The target was a PilZ domain-containing protein from Sphingomicrobium.

Target sequence: MNARTNMESTRREERVALEGEVRSRHPGSKAYPTTIRNLSPGGCCVDLSYSPKHGERLWVTLPGLQPIEAQVCWNDGWTAGCAFTTPLYPAVFDTIRQRMEETKR

Starting minibinder sequence: HLSPAEAAQAELDAHHEPMAHLQSDSVRRLPSRSPDRQVRVFRLIVLGAAEVQRDLKPSPDRKLRRMARDLKRRAERNYRRAQRAAARLAQ

Predicted structure:
Amino acid sequence: MNARTNMESTRREERVALEGEVRSRHPGSKAYPTTIRNLSPGGCCVDLSYSPKHGERLWVTLPGLQPIEAQVCWNDGWTAGCAFTTPLYPAVFDTIRQRMEETKR
Amino acid sequence: HLSPAEAAQAELDAHHEPMAHLQSDSVRRLPSRSPDRQVRVFRLIVLGAAEVQRDLKPSPDRKLRRMARDLKRRAERNYRRAQRAAARLAQ
């Protein structure tokens, strides 16, 4: 047996090395340039223009969507792993992947 | 009660996050052994600093305008330094 329950964890573990230029903000700030390093329905890895604290909230604006709330799970200087408060539905995730792929072309 | 200097810094922090980070030593503590990560981060900082300079251009506070210009120049120097380091590592 593994401590990992596989329902929500399986969806969140589907990380795609999907790079893109987006924007993000934290409470009380305007949105600033942010680079997505990878993305999954459950979260993302980002490069930020600041060093966030563990547990800090931020909002990431993905192509064609309203800002999505996330929490910092880890940071390594100015790179952070973030978990979305509400995981993306698979269809939404697929749409975002396509849009980010088109933007990079 | 905040002093005038503290109030100005709080306003900057609330709206101009890249400048707040450039005023702290945390920017200098970026992993120096990872030049490609430094390139990515300094690029974002330069972009943010350019937005701050643009936002502050109409401000009557000459000290804030000078700070924004100086921080952008510092970020640009760090970006170029990181780019050169990354280029050397790729050889």

All structures and the effects of all sequence changes were inferred from computed predictions, not measured.

## Variant 1

The binder received V to M at position 41 and R to H at position 43, both in helix 2. V41 had rested against target W78, and R43 had formed a salt bridge with target E21. Where these swaps were made, predicted affinity fell steeply, so the starting sequence remained the working design. No reliable binding arrangement emerged, but histidine, shorter and mostly uncharged, was probably a poor partner for E21.

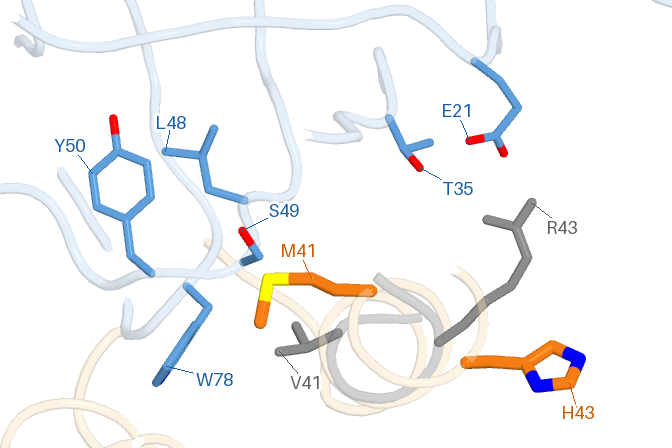
V to M at position 41 and R to H at position 43, with old side chains gray, new ones orange and target residues, including E21 and W78, blue. Only one of the repeated predictions is pictured each time, with dashes for its possible hydrogen bonds; some don't hold up in repeat predictions, and the text doesn't count them.

## Variant 2

H to R at position 15, in helix 1, accompanied R to I at position 43. Binder H15 had only grazed target Y32, while R43 had paired with target E21. The prediction was much weaker binding, and both swaps were dropped. The complex was too uncertain to interpret, though isoleucine's inability to form a salt bridge offered a plausible cause.

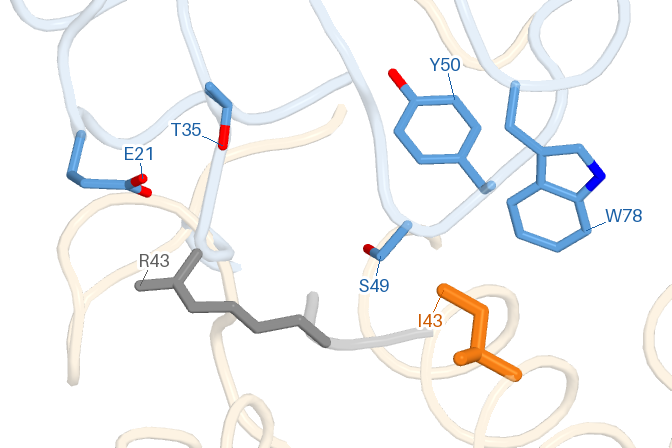
R to I at position 43, near target E21 and T35.

## Variant 3

This variant combined H to S at position 21 with E to D at position 51. Binder H21, in helix 1, had touched target Y50, S51 and W78. Binder E51, in helix 2, had bridged to target R23 and K30 and lain against P33. The substitutions greatly reduced predicted affinity and were discarded. New contacts could not be assigned, but both shorter side chains may have fallen out of reach of their partners.

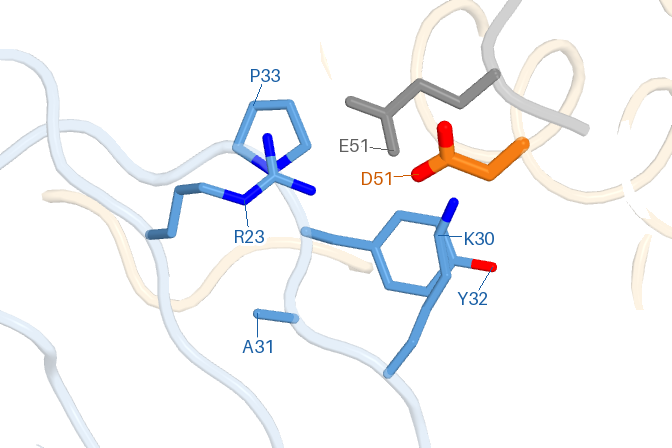
E to D at position 51, with target R23, K30 and P33.

## Variant 4

Helix 2 received L to E at position 44 and D to L at position 55. Binder L44 had nestled among target P33, T34, D47, L48 and S49, and D55 had paired with target K30. With these swaps, modelled affinity dropped sharply, and neither was kept. The binder found no dependable placement. Burying a carboxylate beside the acidic D47 was probably costly, although the lost salt bridge could also have mattered.

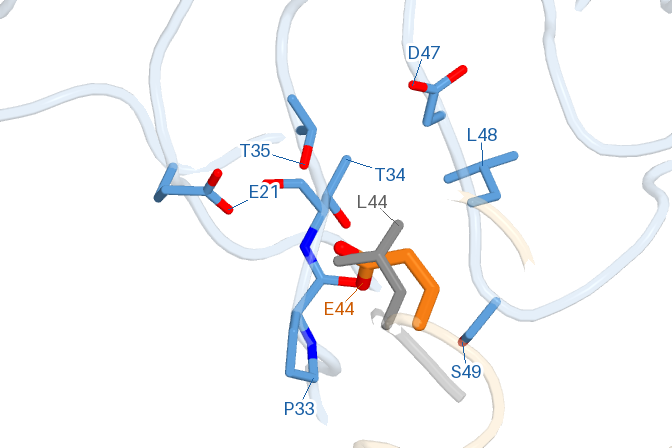
L to E at position 44, among target P33, T34, D47 and L48.

## Variant 5

H to S at position 21 was paired with R to E at position 40, in helix 2. Binder H21 had contacted target Y50, S51 and W78. R40 had formed a salt bridge with target D47 while lying against the like-charged target R37. Binding was predicted to be far weaker, and the working design stood. The geometry was unresolved, but glutamate may have turned attraction to D47 into repulsion.

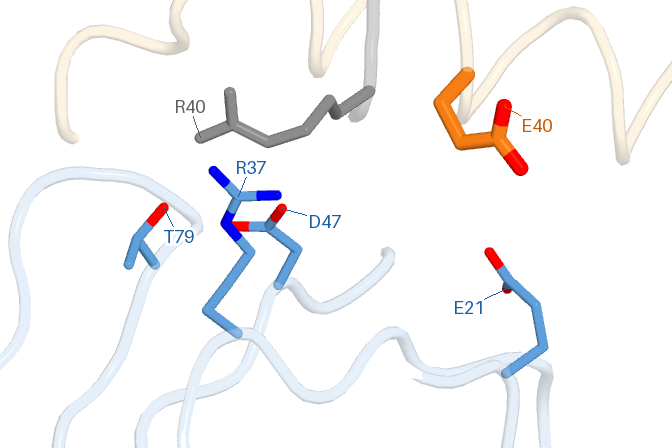
R to E at position 40, beside target R37 and D47.

## Variant 6

The swaps were L to E at position 30, in helix 1, and V to P at position 52, in helix 2. Binder L30 had leaned on target W78, and V52 had brushed target Y32. The pair severely reduced computed affinity and was rejected. No trustworthy complex resulted. Proline may have disrupted the helix, and glutamate was likely a poor match for the tryptophan ring.

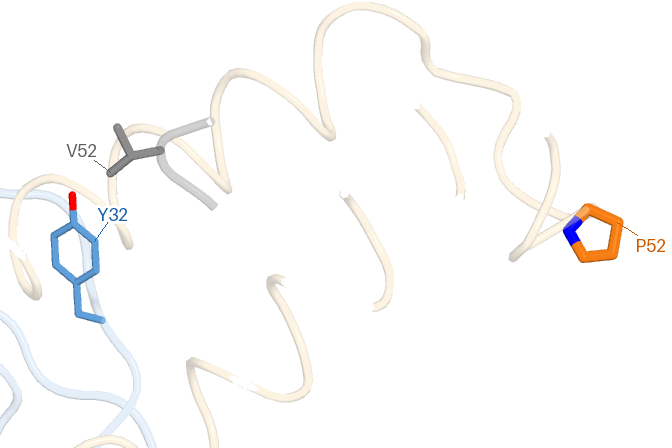
V to P at position 52, near target Y32.

## Variant 7

E to M at position 17, in helix 1, came with R to D at position 40. Binder E17 had scarcely reached target H26, whereas R40 had engaged target D47 and R37. Once both were swapped, predicted affinity plunged, and the variant was set aside. Its placement was uncertain, but an acid facing D47 was again a possible cause.

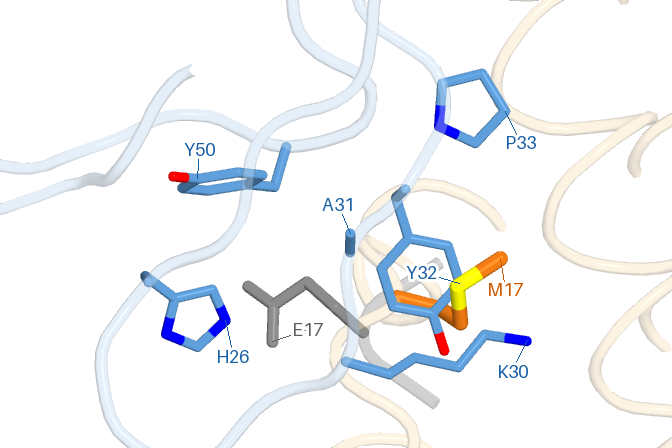
E to M at position 17, with target H26 and Y32.

## Variant 8

Both swaps preserved charge: R to K at position 40 and E to D at position 51. Binder R40 had paired with target D47, and E51 with target R23 and K30. The prediction was weaker binding, and neither was retained. Although no contacts could be trusted, the result suggested that length or shape mattered beyond charge at one or both sites.

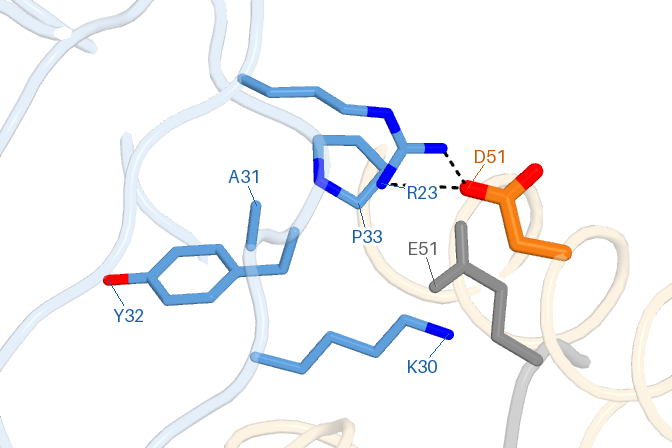
E to D at position 51, shown with target R23 and K30.

## Variant 9

Helix 1 received H to E at position 15 and H to N at position 21. Binder H15 had skimmed target Y32, and H21 had sat against target Y50, S51 and W78. The substitutions markedly lowered expected affinity and were abandoned. No clear binding mode appeared. Asparagine, like serine, may have been unable to replace the histidine ring's packing.

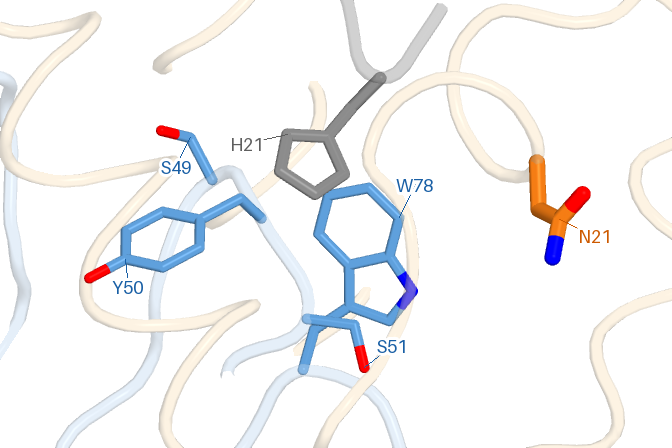
H to N at position 21, near target Y50, S51 and W78.

## Variant 10

This variant carried L to K at position 22 and Q to M at position 23, in helix 1. Neither old residue had touched the target consistently. Where these swaps were made, predicted affinity climbed steeply, and the variant became the working design.

Binder K22 now lay against target Y50, and M23 against target Y32 and S49. The binder also shifted, so that its H16 touched target K30 and Y32 and hydrogen-bonded to the latter. Binder H21 left target W78, and E51 and D55 lost their salt bridges to target K30. Covering the tyrosines with long, flexible side chains probably outweighed these losses, though neither swap could be credited alone.

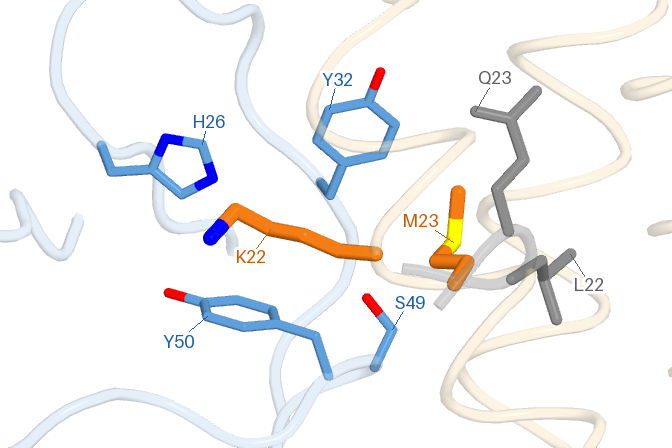
L to K at position 22 and Q to M at position 23, with target Y32, S49 and Y50.

## Variant 11

H to A at position 16 was combined with R to D at position 40. Binder H16 had contacted target K30 and hydrogen-bonded to Y32, and R40 had paired with target D47. Binding was computed to be far weaker, and the swaps were dropped.

Binder A16 hardly reached Y32, while D40 formed a salt bridge with target R37 but sat near the negative D47. Binder S26 moved from target S49 and W78 to Y50 and S51, and K22 paired with target E56. The new pairings apparently did not offset the missing ring and the repulsion.

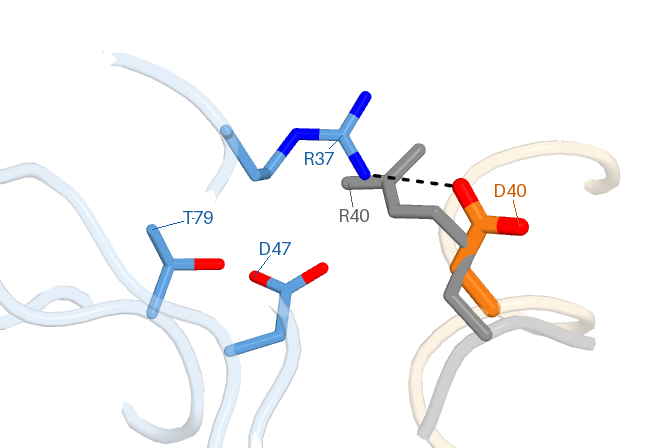
R to D at position 40, with target R37, D47 and T79.

## Variant 12

The swaps were H to Q at position 15 and R to M at position 37, in helix 2. Binder H15 had touched target K30. The binder's R37 had formed a salt bridge with target D76 and hydrogen bonds to that residue's backbone and to target T79. The substitutions enhanced predicted affinity and joined K22 and M23 in the working design.

Q15 still touched K30, whereas M37 only grazed target D76, W78 and T79. Binder L30 and R33 gained contact with W78 as binder P31 lost it, and R43 added a hydrogen bond to target T35. Contacts at the swapped sites did not explain the gain, which may have come from these adjustments elsewhere.

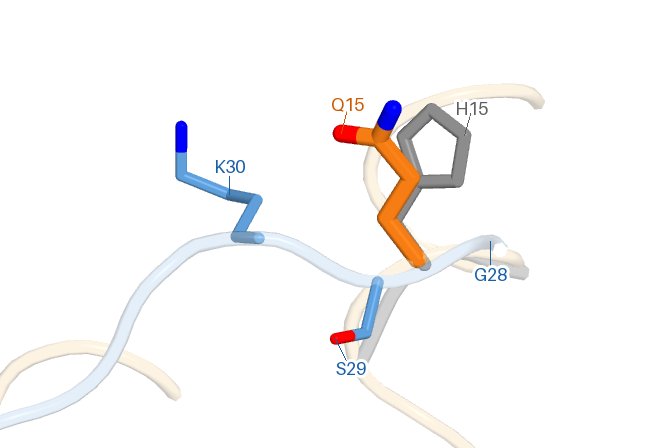
H to Q at position 15, beside target G28, S29 and K30.

## Variant 13

M to H at position 23 accompanied R to W at position 33, in the loop. Binder M23 had covered target Y32 and S49, and R33 had lain against target W78. With both swaps, modelled affinity fell heavily, and neither was adopted. The complex could not be placed reliably. Histidine may have lacked methionine's pliable, nonpolar fit, or tryptophan may have crowded W78.

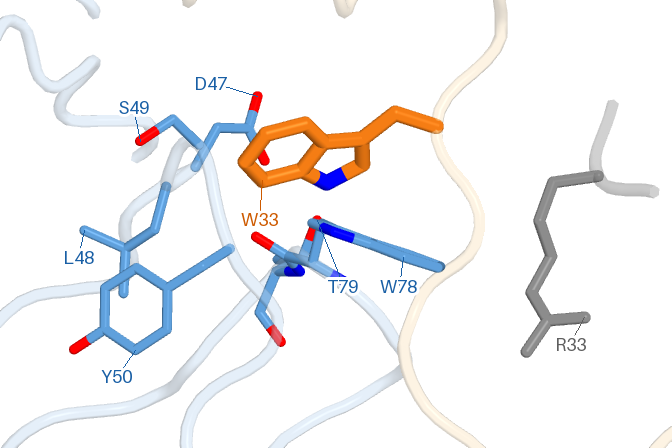
R to W at position 33, near target W78 and T79.

## Variant 14

Helix 1 received L to S at position 12 and S to T at position 26. Binder L12 had touched target K30. S26 had rested on target W78 and hydrogen-bonded to it and to the target S49 backbone. The prediction was essentially unchanged binding, and the working design stayed as it was.

T26 preserved the serine's interactions, probably because it kept a hydroxyl. S12 made no lasting contact, while binder R33 gained a salt bridge with target D76 and R40 packed against target D47. The leucine contact therefore seemed dispensable or compensated.

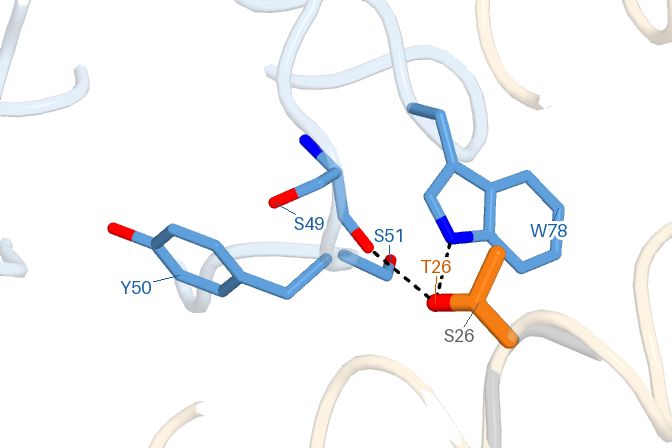
S to T at position 26, with target S49 and W78.

## Variant 15

S to L at position 26 was paired with L to E at position 44. Binder S26 had hydrogen-bonded to target S49 and W78, and L44 had filled the patch around target P33 and L48. The substitutions strongly reduced predicted affinity and were discarded. No credible arrangement was obtained, plausibly because one swap removed a bonding hydroxyl and the other buried a charge.

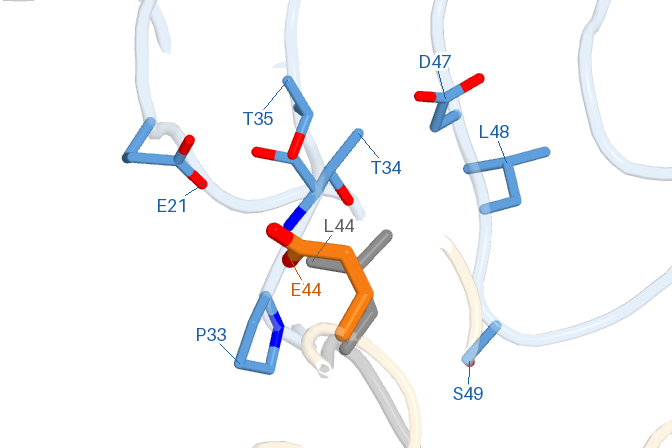
L to E at position 44, with target P33, D47, L48 and S49.

## Variant 16

The swaps were R to Y at position 43 and L to I at position 44. Binder R43 had engaged target E21 and T35, and L44 had touched target P33, T34, D47, L48 and S49. Where these were made, expected affinity dropped sharply, and the working design was retained.

Y43 touched and hydrogen-bonded to E21 without a salt bridge, and I44 no longer reached L48 or S49. Binder S26 lost its bond to S49, and R29 and R33 left target W78 as P31 returned. Lost charge, altered branching or both probably loosened the fit.

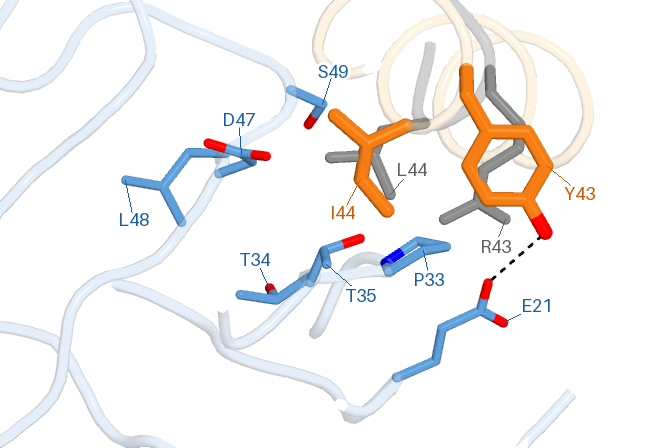
R to Y at position 43 and L to I at position 44, with target E21, P33, L48 and S49.

## What the predictions favored

The best design was variant 12, which carried Q15, K22, M23 and M37 and was predicted to bind far better than the start.

Final sequence: HLSPAEAAQAELDAQHEPMAHKMSDSVRRLPSRSPDMQVRVFRLIVLGAAEVQRDLKPSPDRKLRRMARDLKRRAERNYRRAQRAAARLAQ

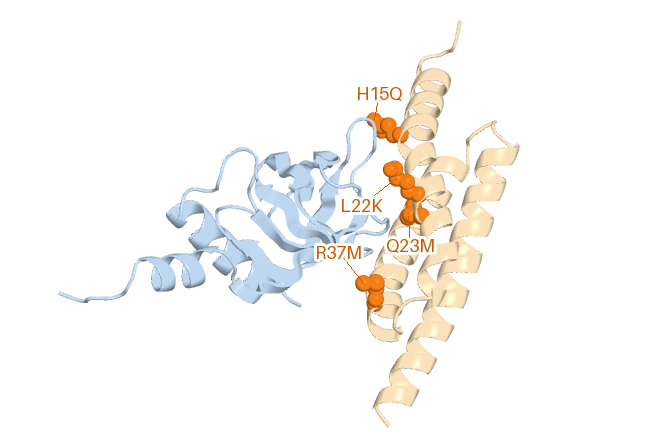
The whole final complex, with the target pale blue, the binder pale orange and side chains that differ from the start as orange spheres.

The predictions favored covering the target's aromatic residues, although paired swaps left each position's role an inference. On binder helix 1, this meant long side chains at 22 and 23 against target Y50 and Y32, a hydrogen-bonding histidine at 16, and a small hydroxyl residue at 26 for target S49 and W78. Binder R29, L30, R33 and V41 surrounded that tryptophan.

On helix 2, they favored leucine at 44, arginines at 40 and 43 facing target D47 and E21, and glutamate at 51 facing target R23. Salt bridges from binder positions 37 and 55 appeared expendable. Changes to avoid included acids at 30, 40 or 44, proline within helix 2 and loss of the positive charge at 43. Even conservative replacements at 40, 44 and 51 occurred only in variants with weaker predicted binding.